# Designing a minibinder against a DUF3224 protein

The target is a DUF3224 domain-containing protein from the Terrabacteria group.

Target sequence: MTTTHATGTVASTSWEEAEYSEAEGHAKLTQAHVTNRYQGEIEGDGTLEYLMAYENDEHATFIGMERITGRLGGRSGSFVLQHHGTYHDGIVTGAWSVVSGSGRGELLQLSGAGGYRWEGRADGTMPFTLDYSLDEPA

Starting binder: NEEIKKILKKLMDVLNRRGSSKRFSGLFIVQQLMAVQFLLSSINVGSEKSKKLLKEIEDLLEKIMKSKDKKEKVKLLKKVIEKMLEILDNQ

Structure prediction before any mutation:
Amino acid sequence: MTTTHATGTVASTSWEEAEYSEAEGHAKLTQAHVTNRYQGEIEGDGTLEYLMAYENDEHATFIGMERITGRLGGRSGSFVLQHHGTYHDGIVTGAWSVVSGSGRGELLQLSGAGGYRWEGRADGTMPFTLDYSLDEPA
Amino acid sequence: NEEIKKILKKLMDVLNRRGSSKRFSGLFIVQQLMAVQFLLSSINVGSEKSKKLLKEIEDLLEKIMKSKDKKEKVKLLKKVIEKMLEILDNQ
Repeated sequence: MTTTHATGTVASTSWEEAEYSEAEGHAKLTQAHVTNRYQGEIEGDGTLEYLMAYENDEHATFIGMERITGRLGGRSGSFVLQHHGTYHDGIVTGAWSVVSGSGRGELLQLSGAGGYRWEGRADGTMPFTLDYSLDEPA
Repeated sequence: NEEIKKILKKLMDVLNRRGSSKRFSGLFIVQQLMAVQFLLSSINVGSEKSKKLLKEIEDLLEKIMKSKDKKEKVKLLKKVIEKMLEILDNQ
């Protein structure tokens, strides 16, 4: 297995969030519909659905599914990333992995994992990593 | 410019929607701040008027980063968006 280390930045270009649980006195549960723009060794656009659970206004846990369309390491196609992470006192930390079998185009065999973290970067972007491989089909 | 204006107007609509009976989350504010900062990096400014607006925007963004009051952050974010739209309307 050959693993390639990809880096770059991502910026969210829209974020629409709505509470889907109406139970008073319980943790707030929301869904966020998000669009992303990727630059670097991922180049393209993503559409992402997060589910968020808020312990309070400054602490949340989230999961999500994102389809990215564009290029990875110069190869054109699309793939899906499964996210999980936290928001804690102004800091976003996430981990992600390629959903098995989600690659299309030049990315059919794609597998990988990585993550992202935002700590107040002033240009509105969040650095990411993805360590990926283009193995034989499963 | 037209695509950026559309995105900015959508962001303003989101900020104006009434989840105000519920507190804004810090994460929501962070995501809106990031979106605004990213769009700002995509705007060219050439006129002296636009350069002054850009300086005002940068000062507002600094205040947002330093603020601990989420309501203040939202108010300031709206001002940033308004000034960005003003730059784009004058180009």

All structures and binding effects here are predicted by computation, not measured in a laboratory.

## F38I

Can isoleucine stand in for F38 on the binder's second helix? By the model, this mutant is less likely to bind. The phenylalanine rests against the target's A11, G124 and T125, whereas the mutant cannot be placed with confidence. A smaller, branched side chain may cover this patch poorly.

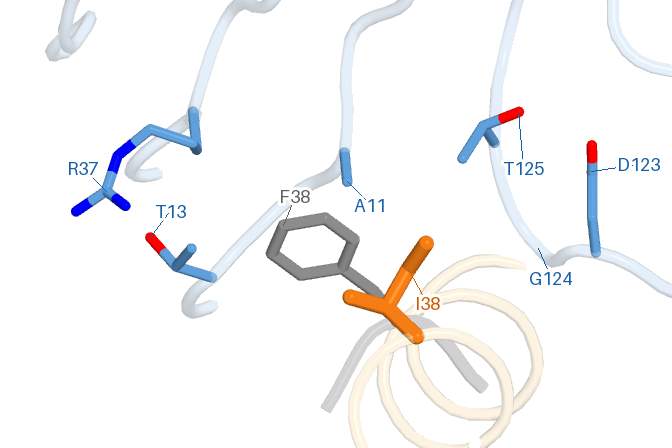
F38I near target A11, G124 and T125, with the old side chain gray, the new one orange and target residues blue. Only one of the repeated predictions is pictured each time, with dashes for its possible hydrogen bonds; the text follows the consensus of the predictions, so the two can differ.

## A35H and Q37H

What about histidines at 35 and 37 on the same helix? The model rates binding less likely than for the starting design. There, A35 only grazes target S12, and Q37 lies against target A122 and G124. The mutant has no reliable docked structure, so contacts cannot tell us which swap is responsible.

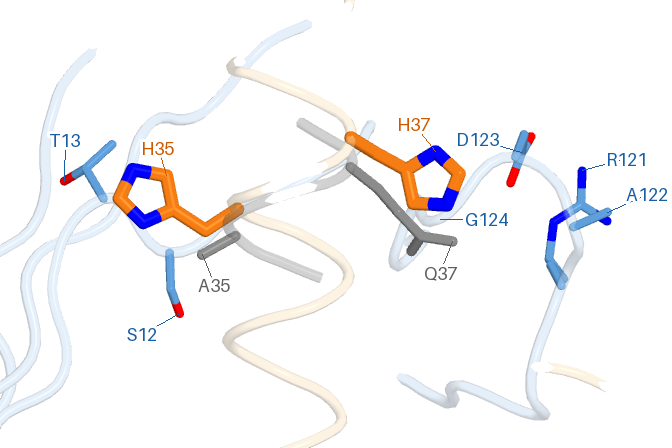
A35H and Q37H near target S12, A122 and G124.

## A35I

And if position 35 alone changes, to isoleucine? The binder becomes far more likely to bind, by the model. Where alanine hardly reaches the target, isoleucine lies along its S12, T13 and S14, probably filling vacant space beside that strand. Binder Q32 gains a hydrogen bond to the backbone of target W15, though binder Q31 loses its bond to target S12. This mutant becomes the current lead.

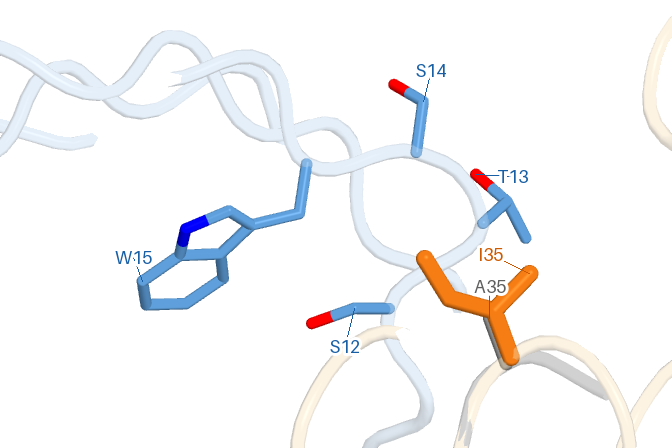
A35I beside target S12, T13, S14 and W15.

## R23N

What happens when R23, in a binder loop, shortens to asparagine? Predicted binding becomes less likely. The arginine forms a salt bridge with target D57, while the neutral asparagine merely brushes target E19 and K28. Binder G26 also loses a backbone hydrogen bond to target Y87, and binder L27 leaves target M52, so the cost may lie in how this whole stretch sits.

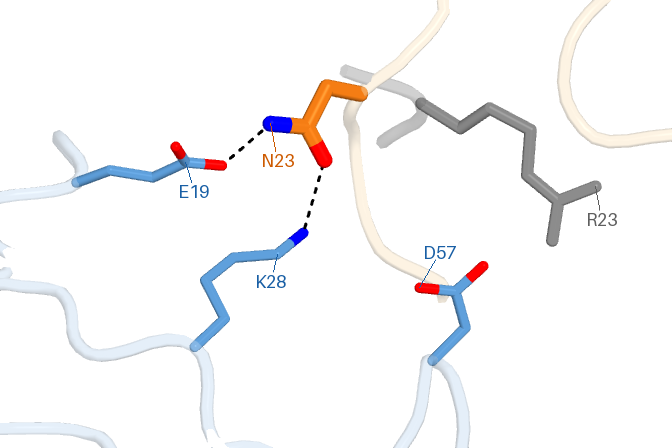
R23N with target E19, K28 and D57.

## V30K and K70R

Do lysine at 30 and arginine at 70, on the fourth helix, help? The model finds the pair less likely to bind than the current lead. K30 keeps valine's contacts with target Y87 and W118 and adds a hydrogen bond to the target's G90 backbone. R70 keeps the salt bridge to target D57 and adds one to E58. However, binder G26, L27 and M34 lose contacts. Perhaps a charge sits poorly against aromatic rings, but neither swap is tested alone.

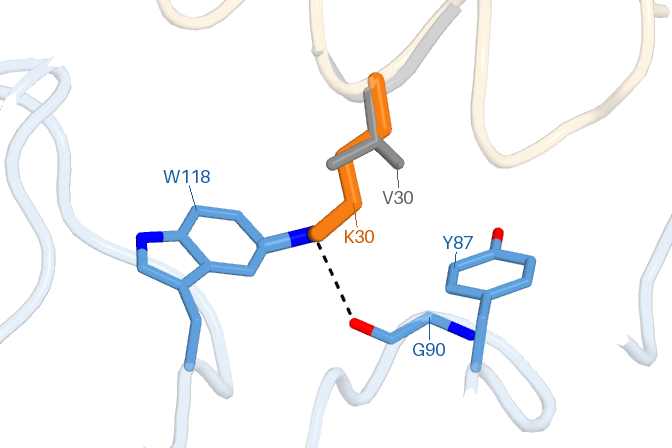
V30K with target Y87, G90 and W118.

## N1S

Does serine at the binder's first position matter? The modelled chance of binding is essentially unchanged. Neither asparagine nor serine holds a lasting contact with the target, and the current lead keeps N1.

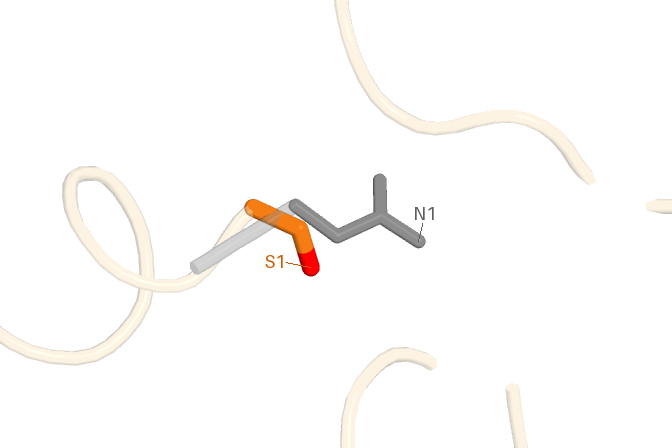
N1S, with no target residue close enough to draw.

## F38W

How does a larger ring fare at 38? With tryptophan, the binder is less likely to bind, by the model. Both rings touch target A11, T13 and R37. Tryptophan trades target T125 for G124 and adds a backbone hydrogen bond with D123, but binder G26 and M65 lose their contacts with target Y87 and G120. Since isoleucine also falls short, this site seems to select for shape as well as hydrophobicity.

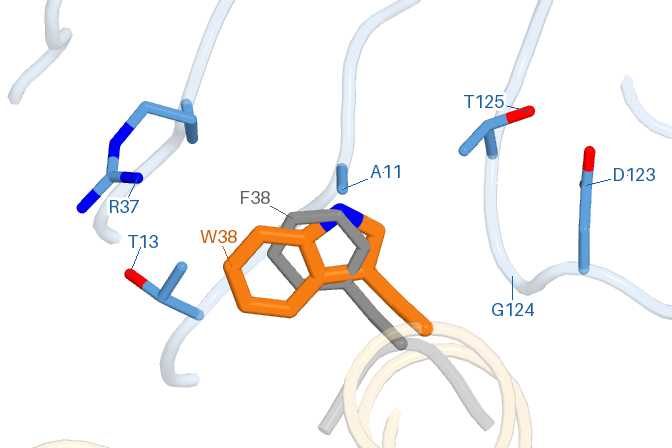
F38W among target A11, T13, R37, D123, G124 and T125.

## V30S and F38E

Suppose positions 30 and 38 both turn polar? The model judges this mutant far less likely to bind and finds no trustworthy arrangement for it. In the current lead, V30 meets target Y87 and W118, and F38 covers target A11, T13, R37 and T125. Removing both nonpolar side chains plausibly costs too much buried surface, though the blame cannot be divided.

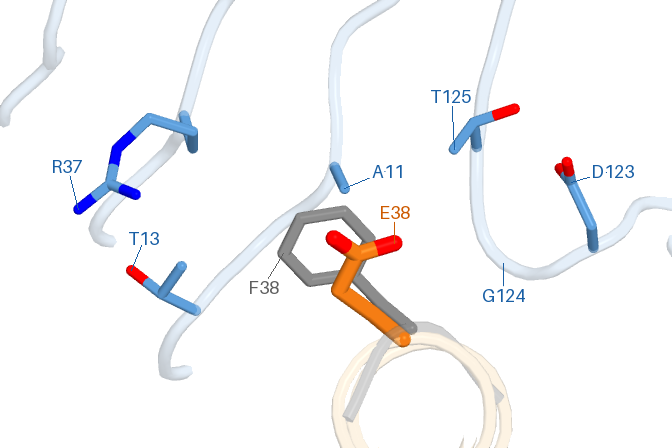
F38E near target A11, T13, R37 and T125.

## I35L and F38K

Will leucine at 35 and lysine at 38 serve? Binding is predicted to be much less likely. Leucine only skims target S12, giving up isoleucine's fit along the strand. Lysine leaves phenylalanine's patch, making glancing contact with target Q39 and D123 to T125. Binder Q32 also loses its bond to target W15. Either swap could account for the decline.

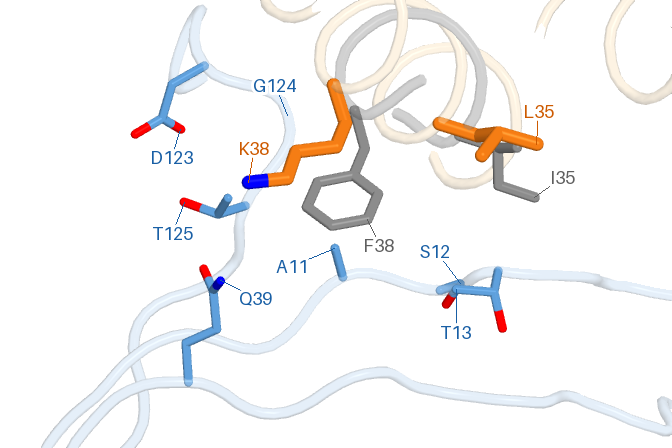
I35L and F38K near target A11, S12, T13 and T125.

## L27M and M34R

What do methionine at 27 and arginine at 34, both on the second helix, bring? Together they make binding more likely, by the model. M27 keeps leucine's contacts with target W15, M52, Y54 and Y87 and reaches V92 as well. R34 still lies against target W118, G124 and M126, as methionine does, and adds hydrogen bonds to target S12 and the backbones of V10 and G124.

A flexible chain plausibly suits the hydrophobic pocket, while arginine offers both a nonpolar stem and a hydrogen-bonding tip. The credit belongs to the pair, and both swaps join A35I in the current lead.

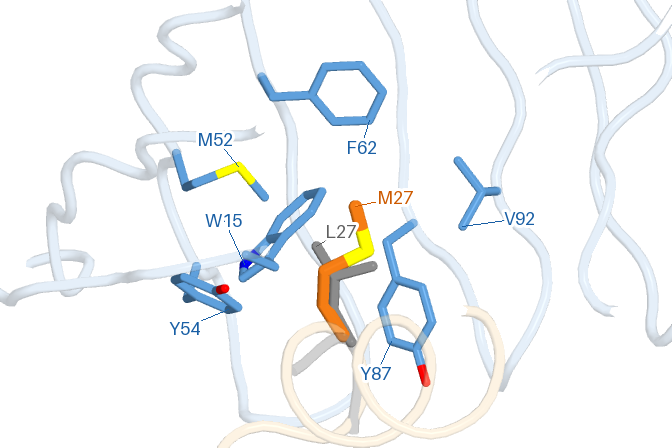
L27M among target W15, M52, Y54, F62, Y87 and V92.

## Q31L and M65W

Is more hydrophobic surface useful at 31 and at 65, on the third helix? This mutant is far less likely to bind, according to the model. L31 touches target W15 just as glutamine does, and W65 exchanges methionine's contact with target G120 for W118 and R121. Meanwhile binder M27 leaves target V92, and binder R34 loses its bond to target V10. One or both swaps may nudge the second helix out of place.

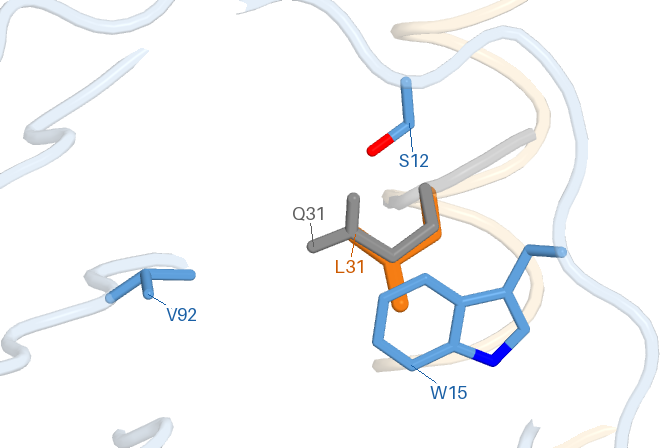
Q31L with target S12, W15 and V92.

## R34T

Could a small polar residue do the work of R34? Threonine sharply lowers the modelled likelihood of binding. It still touches target W118 and G124, but loses M126 and all of arginine's hydrogen bonds. Binder Q37 also comes away from target D123 and G124. Threonine is probably too short to span this site.

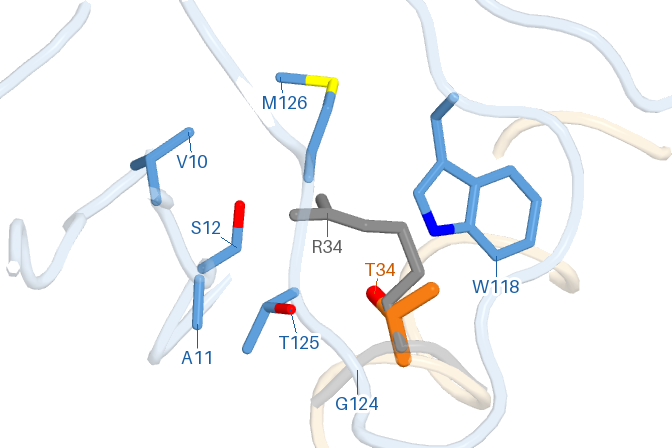
R34T with target V10, S12, W118, G124 and M126.

## R17T

What about replacing R17, on the first helix, with threonine? The model sees about the same chance of binding. Neither residue engages the target steadily, which probably explains the indifference, and R17 stays.

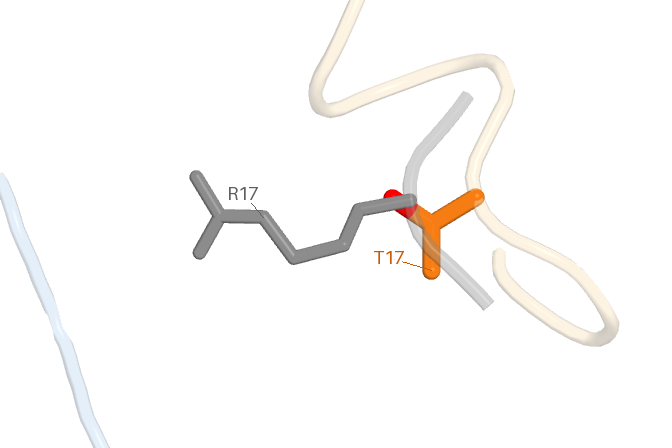
R17T, with the old binder laid onto the new pose and no target residue near enough to draw.

## Q31E and I35M

How do glutamate at 31 and methionine at 35 compare with the current lead? They leave the binder less likely to bind, by the model. E31 still touches target W15, and M35 extends isoleucine's contacts to that same tryptophan. Yet binder Q32 and R34 lose their hydrogen bonds to target W15 and S12, respectively. The new charge or the longer chain could be disturbing those bonds.

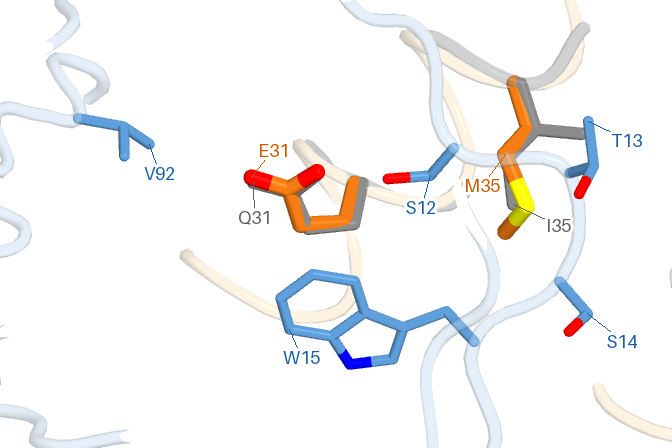
Q31E and I35M with target S12, T13, S14 and W15.

## R34F

Can an aromatic ring fill the site at 34? Phenylalanine is predicted to make binding far less likely. Of arginine's partners it keeps only target W118, and binder Q37 again leaves target D123 and G124. Taken with threonine, this suggests that the site favors a long, flexible side chain, with arginine's hydrogen bonds a likely bonus.

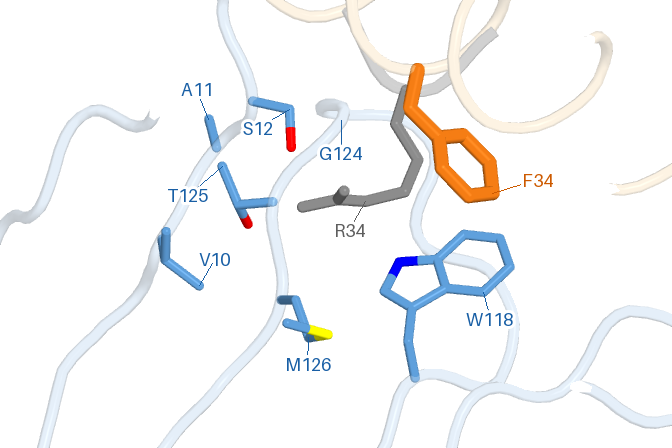
R34F with target V10, S12, W118, G124 and M126.

## E3L and I35L

What if positions 3 and 35 both become leucine? By the model, the chance of binding falls steeply. E3, on the first helix, forms a salt bridge with target R37 that leucine cannot make. L35 retains only target T13 from isoleucine's stretch of strand. Both mutants carrying I35L do badly, hinting that the position of the branch matters, but each has a second swap.

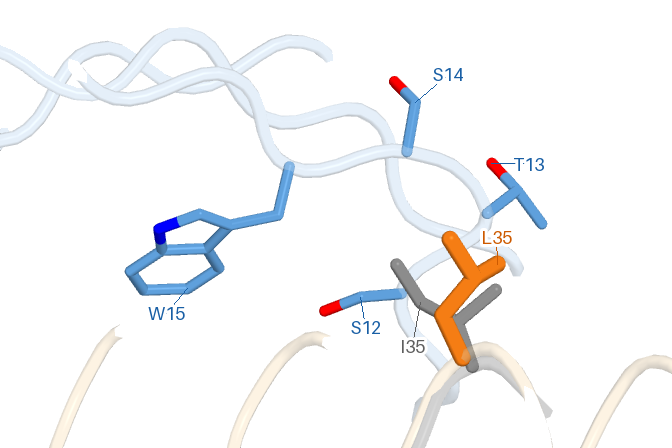
I35L beside target S12, T13, S14 and W15.

## R18Y

What does tyrosine do in place of R18 on the first helix? It makes the design more likely to bind, by the model. Arginine has no stable partner here, whereas tyrosine settles against target E17. Nearby, binder R23 gains a salt bridge with target E19, and binder S25 trades a hydrogen bond to target Y54 for bonds to K28 and D57. The ring may help seat the adjoining loop, and R18Y enters the current lead.

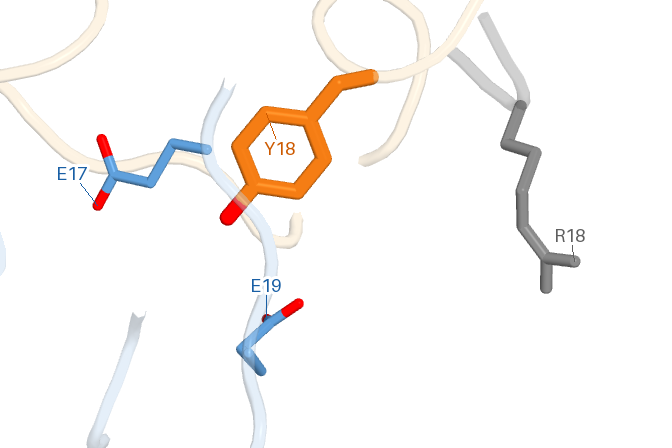
R18Y near target E17 and E19, with the old binder laid onto the new pose.

## R23N alongside Y18

How does R23N behave in this new setting? The predicted likelihood of binding hardly moves. Asparagine gives up arginine's salt bridges with target E19 and E22, but keeps its contact with E19 and its backbone hydrogen bond to target K28. Those bridges seem dispensable here, so the earlier cost of this swap apparently depends on its surroundings. The current lead keeps R23.

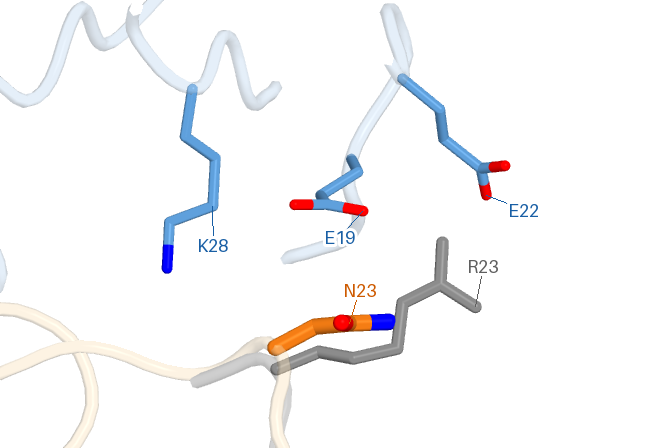
R23N with target E19, E22 and K28.

## What this target wants from a binder

The best design carries R18Y, L27M, M34R and A35I. By the model, it is far more likely to bind than the starting design, and its interface is predicted with confidence.

Final binder: NEEIKKILKKLMDVLNRYGSSKRFSGMFIVQQLRIVQFLLSSINVGSEKSKKLLKEIEDLLEKIMKSKDKKEKVKLLKKVIEKMLEILDNQ

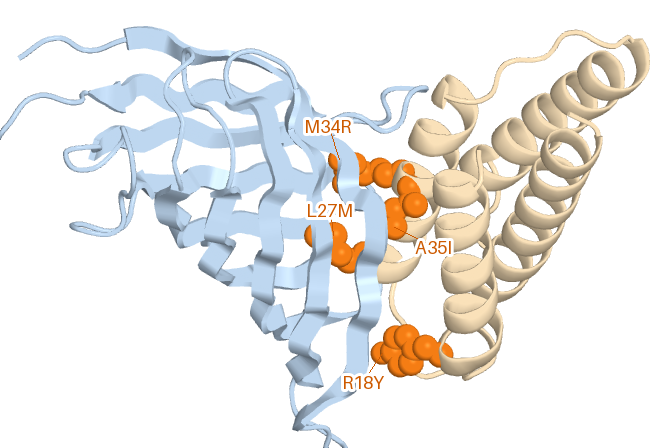
The final complex, with the target pale blue, the binder pale orange and side chains that differ from the start as orange spheres.

The predictions favor an interface carried by the binder's second helix. They favor methionine at 27 in the target's aromatic-rich pocket, introduced together with arginine at 34, which lies on target W118 and bonds to V10, S12 and G124. Isoleucine suits position 35, against target S12 to S14, and phenylalanine suits 38, against target A11 and T125. On the first helix, tyrosine at 18 adds support against target E17.

The model disfavors threonine or phenylalanine at 34, and isoleucine or tryptophan at 38. Keeping binder E3, V30 and Q31 and avoiding leucine at 35 look prudent, though that evidence comes only from paired swaps. Binder positions 1 and 17 appear tolerant. Extra hydrogen bonds or salt bridges do not guarantee a better prediction, especially when contacts elsewhere are lost.